A helical minibinder for a Micrococcales anti-anti-sigma factor

The site on this anti-anti-sigma factor from Micrococcales poses a problem of mixed chemistry. Loops bearing aspartates and a phenylalanine lie beside helices with small polar and hydrophobic side chains. A binder must cover the nonpolar surface while compensating any polar groups it takes away from water.

Target sequence: MIEVSTSGTGAQITVTDDLDLATGAAADAVQRRLALLERPMITVDLCRMNFMDSTGAAWLITLADQSRHRDGRVHLLGASARDLFVLEVCGAIDLFTINHRHQCADATHATA

Starting design, an 87-residue minibinder: MEKERIRSLMADTRETLRLLAASKVPEDIREERGRWLRSDLEMLESMYAQRESPESAEDRQSILLILRVVAQMIKQIIREINAAAGN

Co-folded model of the target and the binder:
């Protein structure tokens, strides 16, 4: 599930459970909504994400790339070691601002 | 042709799944990586059958690139772990 909320500084996207083909329509709607923002300051919170596939990874990368072209930023919170490794091998990790020390409030999110 | 590329990627993804299932990677990693590959394979099968696919050609190409890289990454992890376990 993908939820979006706006703040005075930008937008916050919360991913819960899965980020895959089944979430594609919701992900596309979020991208269209955020495309209206100039210089978007976006936070993507992955603390409650349990699963991602290549469709989900492509969505994250596309979001970050589109935001950079509009002089925006994408901050990534709660990314697991697996998530970061996938972004690295895809050559996309530099598109994000990553807080490696972020601790998720409700997750038993061991360093993985 | 795009169908030829999709068929090749389906074969590679299936092979990677077989290698992962026979590997010595820890069970939790094998389950997570296997779920990723099966989800990617389902997407490839849908694209091949022309049932459901991302709307733009650019989106489709990005997804195909990423799933290829993910399969390569998983095969490399399997090789490293199998070698460390004494094959």
């Amino acid at each position: 599930m993908i939820e979006v909320s706006t703040s005075g500084t930008g937008a916050q996207i919360t991913v819960t459970d899965d980020l895959d083909l089944a979430t594609g329509a919701a992900a596309d709607a979020v991208q269209r909504r955020l495309a209206l923002l100039e210089r978007p300051m976006i936070t993507v919170d992955l603390c409650r994400m349990n699963f991602m596939d290549s469709t989900g990874a492509a969505w994250l990368i596309t979001l970050a790339d589109q935001s950079r072209h509009r002089d925006g930023r994408v901050h990534l919170l709660g990314a697991s070691a697996r998530d970061l490794f996938v972004l690295e091998v895809c050559g996309a990790i530099d598109l994000f601002t990553i807080n490696h020390r972020h601790q998720c409030a409700d997750a038993t999110h061991a360093t993985a | 042709m795009e169908k030829e590329r999709i068929r090749s990627l389906m074969a590679d993804t299936r092979e990677t799944l077989r290698l992962l299932a026979a590997s010595k990677v820890p069970e939790d990693i094998r389950e997570e990586r296997g779920r990723w590959l099966r989800s990617d394979l389902e997407m490839l099968e849908s694209m091949y059958a022309q049932r459901e696919s991302p709307e733009s050609a650019e989106d489709r190409q990005s997804i195909l690139l990423i799933l290829r890289v993910v399969a390569q990454m998983i095969k490399q992890i399997i090789r490293e772990i199998n070698a460390a376990a004494g094959n």

The binder's second helix meets the target's loop residues D18, F51 and D53, along with S54, R82 and V86. Its third helix lies over a largely nonpolar stretch that includes the target's A58, F85, V86, V89 and C90. Every structure and every effect of an edit described here is inferred by computation, not measured. Edits are always to the binder, and each mutant is built on and compared with the best design so far.

Binding under R35Q and D40T is predicted to be impaired. In the second helix, R35 pairs with the target's D18 and rests on F51, while D40 hydrogen-bonds to the side chain and backbone of the target's S54. Both charges go, and the mutant has no reliable placement to show which change matters.

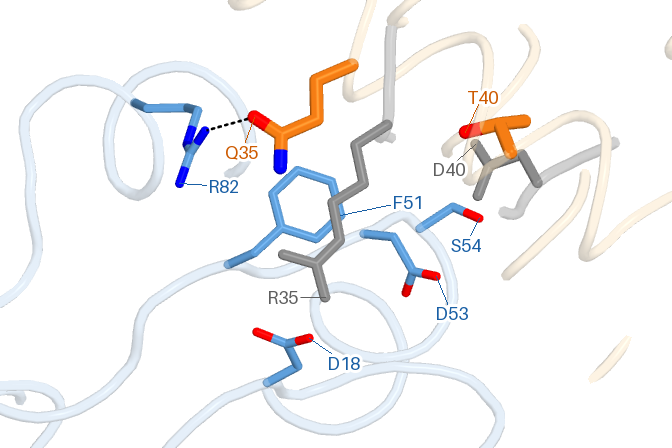
R35Q and D40T near the target's D18, F51, D53 and S54, with old side chains gray, new ones orange and target residues blue. Here and below, any dashes link polar atoms that lie close in one sampled model; the text follows the consensus of the predictions, so the two can differ.

There is reason to expect that R33M with V70G makes binding weaker. R33 only grazes the target's R82, and V70 its S54 and V86, yet the mutant finds no settled position. Glycine may destabilize the third helix.

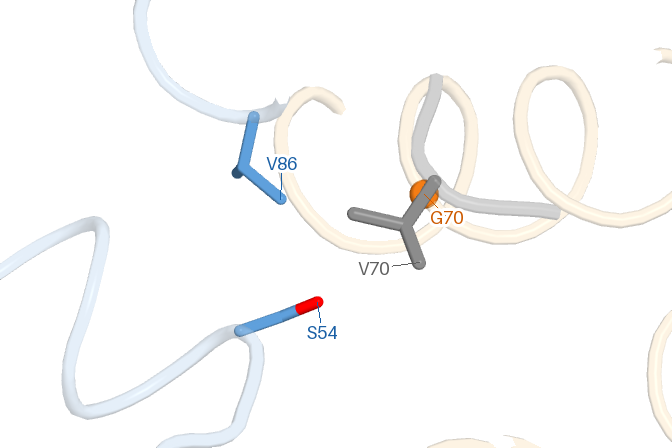
V70G, laid onto the earlier pose, with the target's S54 and V86.

For V69F with M73Q, predicted affinity is decreased. On the third helix, V69 lies against the target's V89 and C90, and M73 against F85 and V86. A bulky ring and a polar amide could each disturb this nonpolar fit, though the docking is too uncertain to tell.

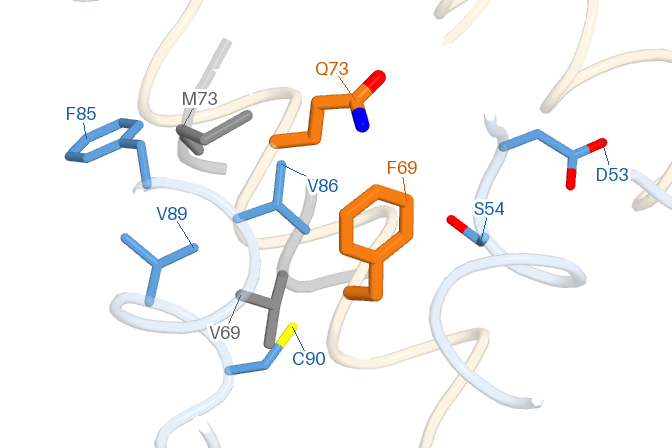
V69F and M73Q, laid onto the earlier pose, with the target's F85, V86, V89 and C90.

Next comes W36F with M73F, whose modelled binding is weaker than that of the best design so far. The second helix's W36 spans the target's M52, D53, S54, R82 and V86 and hydrogen-bonds to S54. Phenylalanine is smaller and lacks that donor, while at 73 it is stiffer than methionine. No dependable complex emerges.

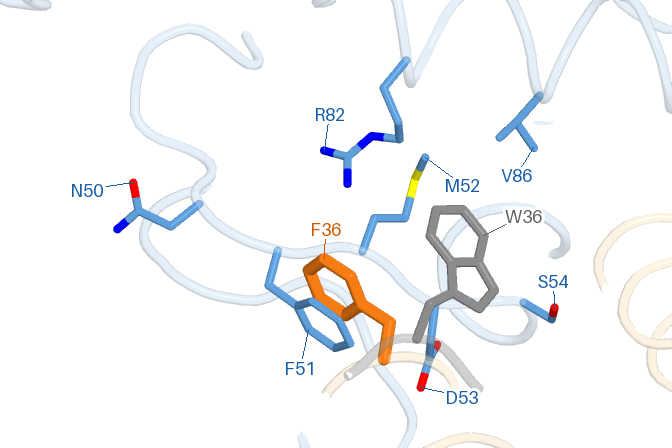
W36F, laid onto the earlier pose, with the target's M52, D53, S54, R82 and V86.

Under R33I and D40L, computed binding is impaired. Leucine removes the repulsion between D40 and the target's D53 but cannot accept hydrogen bonds from S54. That may be a poor trade, although the mutant's placement is unresolved and R33I could contribute.

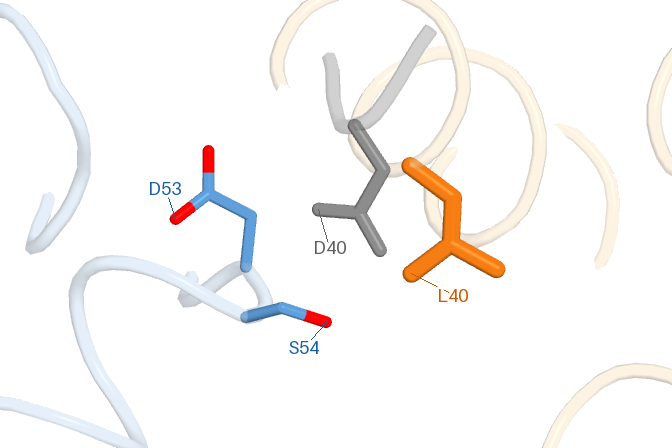
D40L, laid onto the earlier pose, with the target's D53 and S54.

R33Q with S39G is expected to make binding weaker. S39, in the second helix, touches the target's F51 and hydrogen-bonds to D53. Glycine gives up that side chain and may loosen the helix, and the mutant does not dock convincingly.

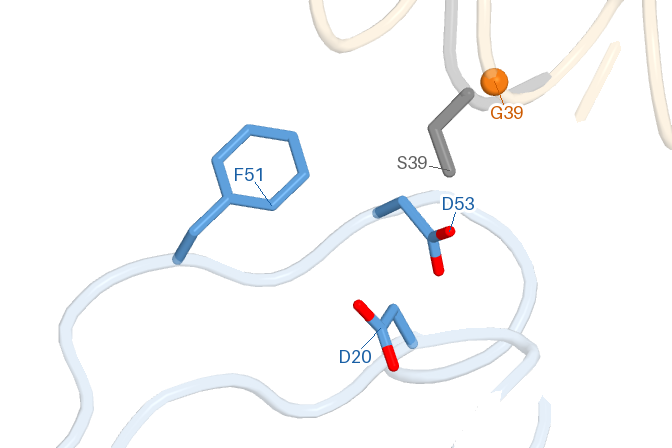
S39G with the target's D20, F51 and D53.

The mutant R33W, D40N has decreased predicted affinity. Asparagine keeps the size of aspartate and drops its charge, so relieving repulsion from the target's D53 is not enough here. With a large ring also arriving at 33 and no trustworthy structure, the cause stays open.

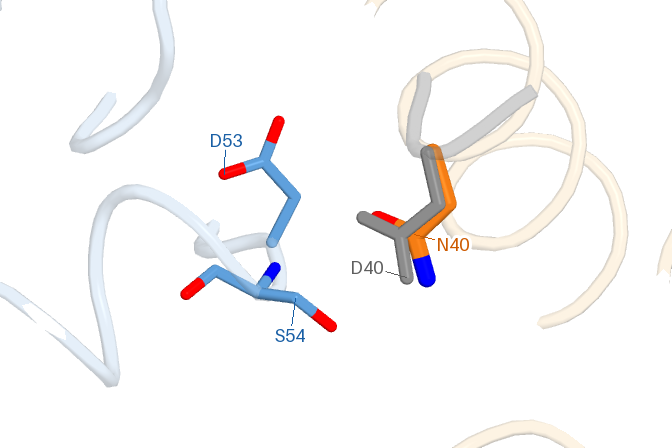
D40N, laid onto the earlier pose, with the target's D53 and S54.

With I63M and I77F, both in the third helix, modelled binding is on par with the best design so far. M63 keeps the contact with the target's T55 and reaches A58, while F77 loses a faint touch on F85. Elsewhere, the binder's R35 gains a salt bridge to D20 and its I66 leaves A57. The changes appear to balance, and neither edit is kept.

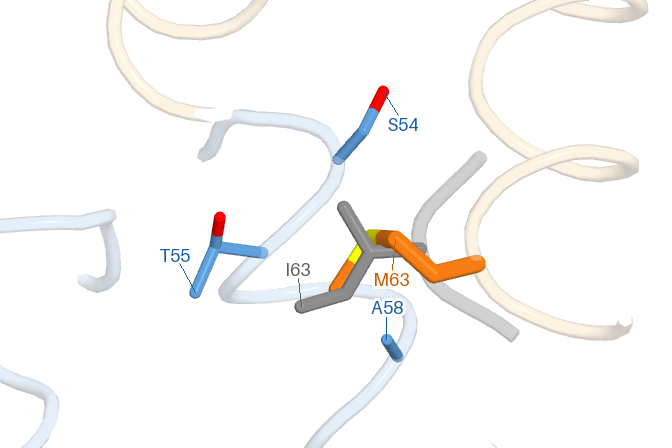
I63M with the target's S54, T55 and A58.

Binding under D40Y and M73F is predicted to be impaired. Rings replace both the carboxylate at the target's S54 and the flexible chain on F85 and V86. Crowding is plausible, but no firm arrangement is available to confirm it.

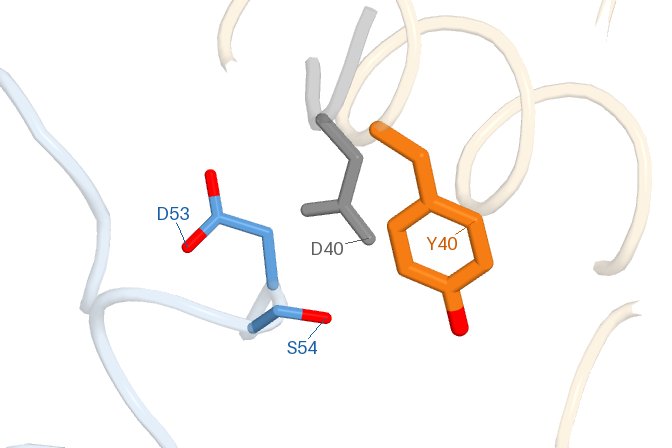
D40Y, laid onto the earlier pose, with the target's D53 and S54.

There is reason to expect weaker binding from D40E with M73R. Glutamate retains a carboxylate, whereas arginine brings charge to the target's nonpolar F85 and V86. Chemistry makes M73R the likelier culprit, though the mutant lacks a credible placement.

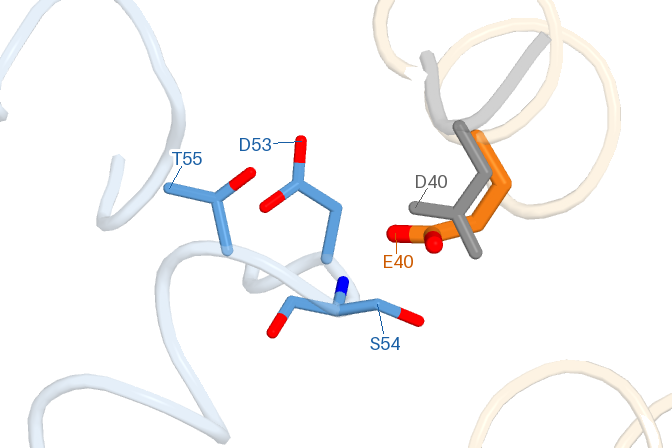
D40E, laid onto the earlier pose, with the target's D53, S54 and T55.

For R35M with M73L, computed affinity is decreased. Methionine cannot pair with the target's D18, and leucine offers F85 and V86 a shorter, branched chain. The binder's position becomes uncertain, leaving the two effects unseparated.

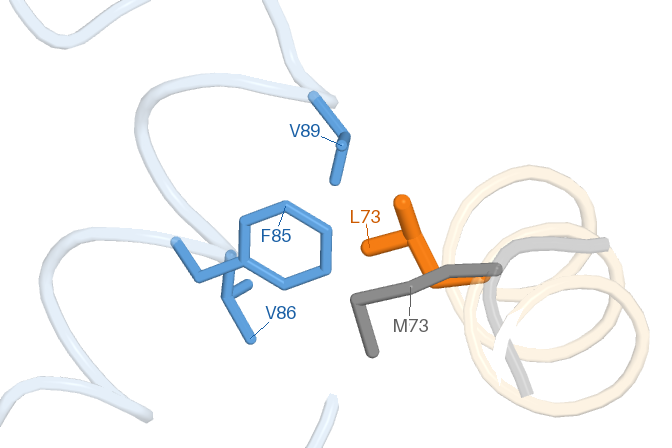
M73L, laid onto the earlier pose, with the target's F85, V86 and V89.

R35V alone is assessed next, and its predicted binding is far stronger. Valine gives up the salt bridge to the target's D18 but stays on F51, and the binder shifts. Its R33 now lies on the target's F85, L65 on A58 and I66 on T55, while the hydrogen bonds of W36 and S39 disappear. The shorter side chain may let the helices seat better, and the lost salt bridge alone seems unlikely to explain the earlier setbacks at 35. This becomes the best design so far.

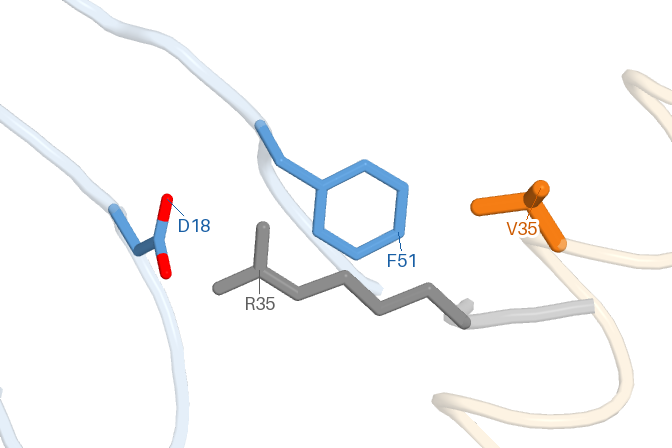
R35V with the target's D18 and F51.

Under V35R and S39Q, modelled binding is greatly impaired. Longer polar chains replace the small residues on the target's F51, and the docking loses definition. Undoing R35V probably accounts for much of this, so little can be said about glutamine.

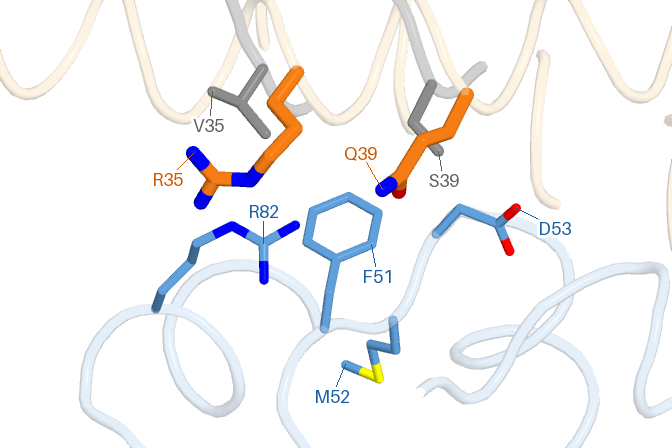
V35R and S39Q, laid onto the earlier pose, with the target's F51, M52, D53 and R82.

W36R with Q76M is expected to make binding far weaker. Arginine trades tryptophan's broad contact with the target's M52, D53, S54 and V86 for a hydrogen bond to the M52 backbone. In the third helix, M76 covers the target's F85 and V89 as glutamine did, which points to the lost ring as the likelier cause.

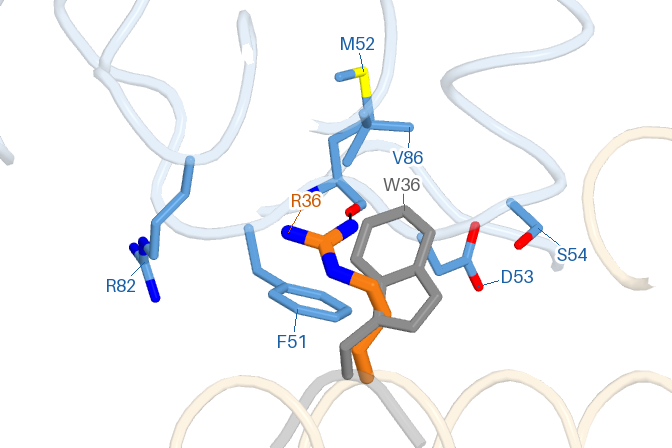
W36R with the target's F51, M52, D53, S54, R82 and V86.

The mutant S39A, V69M shows decreased predicted affinity. Alanine stays on the target's F51. Methionine keeps A58 and C90 and exchanges S54 for A57 and I61. These contacts do not explain the decline, though V69F also belonged to a mutant that fared worse, hinting that 69 suits a compact residue.

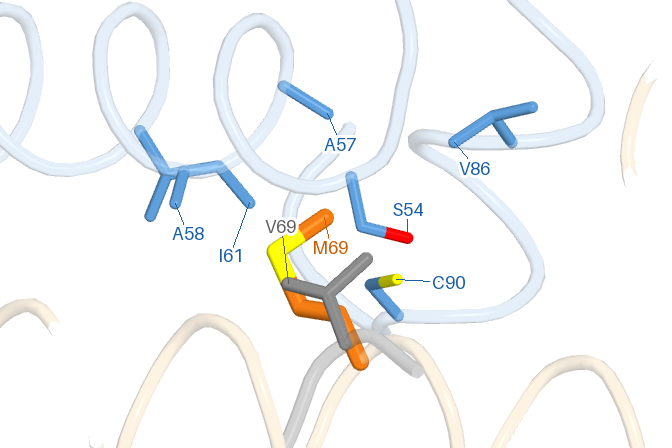
V69M with the target's S54, A57, A58, I61 and C90.

For D40E with D59R, computed binding is stronger than that of the best design so far. E40 preserves the hydrogen bonds to the target's S54 and adds packing there, despite remaining near D53. The binder's M73 gains F85, while V35 leaves F51 and W36 leaves D53 and S54. R59, in the third helix, makes no lasting contact but could favor the acidic site from a distance. The credit cannot be divided, and both edits carry forward.

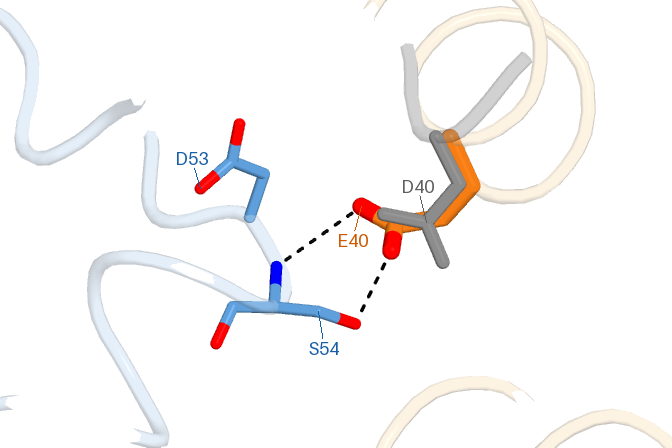
D40E with the target's D53 and S54.

Binding under E32D and S39R, both in the second helix, is predicted to be improved. D32 forms a salt bridge with the target's R82, which E32 now only brushes. R39 stays on F51 and bridges to both D18 and D20, while the binder's W36 gains R82 and V86. Matched charges on either side of the tryptophan plausibly explain the gain, and both edits are kept.

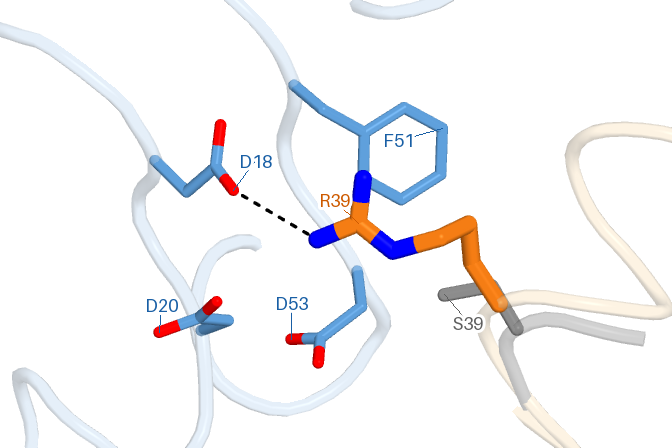
S39R with the target's D18, D20, F51 and D53.

There is reason to expect that I66N makes binding neither stronger nor weaker. Isoleucine packs against the target's S54, T55 and A58. Asparagine gives up A58 but hydrogen-bonds to S54 and T55, apparently an even exchange on this partly polar surface. I66 stays.

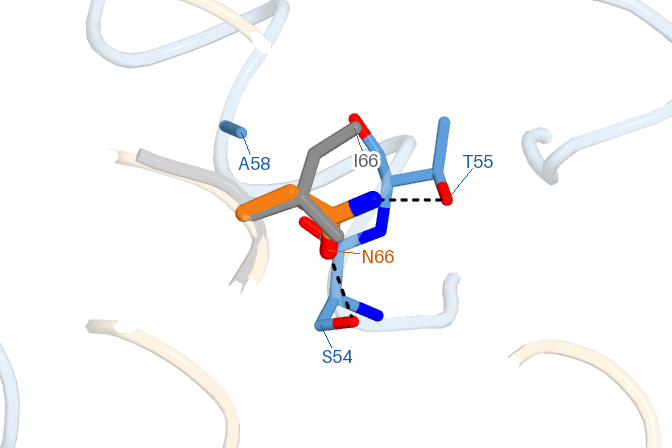
I66N with the target's S54, T55 and A58.

For M43P with S46A, predicted affinity is about matched to the best design so far. Proline reduces methionine's packing on the target's D53 and T55 to glancing contact, and alanine skims L21 as serine did. Proline usually strains a helix, but the binder's W36 gains a hydrogen bond to the target's M52 backbone, which may compensate. Neither edit is kept.

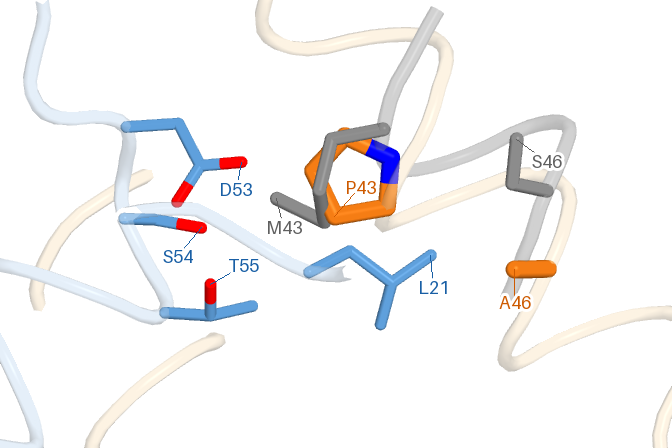
M43P and S46A with the target's L21, D53, S54 and T55.

The best design overall carries E32D, R35V, S39R, D40E and D59R. Its interface is modelled with confidence, and its predicted binding is far stronger than that of the starting design.

Final design: MEKERIRSLMADTRETLRLLAASKVPEDIREDRGVWLRRELEMLESMYAQRESPESAERRQSILLILRVVAQMIKQIIREINAAAGN

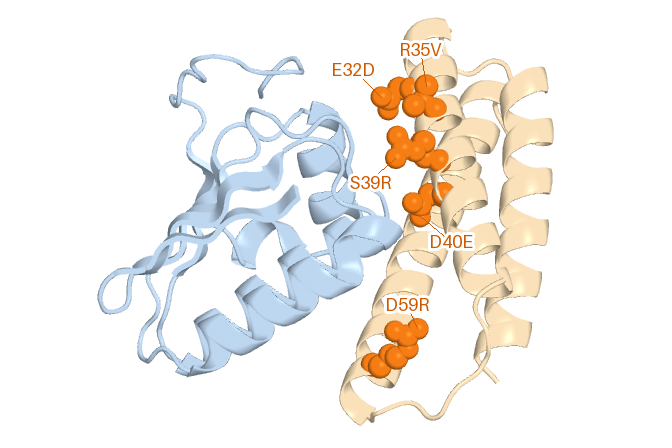
The final complex, with the target pale blue, the binder pale orange and side chains that differ from the start as orange spheres.

On the binder's second helix, the predictions favor tryptophan at 36 against the target's F51, R82 and V86, flanked by aspartate at 32 for R82 and arginine at 39 for D18 and D20. They favor a carboxylate at 40 to accept hydrogen bonds from the target's S54, even with D53 nearby, and valine over arginine at 35, the only gain traced to a single edit.

On the third helix, they favor mostly nonpolar coverage: L65 on the target's A58 and I61, a compact V69 on S54 and C90, and a flexible M73 on F85, V86 and V89. Position 66 accepts either packing or hydrogen bonding. The changes to avoid, all inferred from paired edits, are removing the tryptophan or the carboxylate at 40, enlarging 69, replacing M73 and putting glycine at 39 or 70.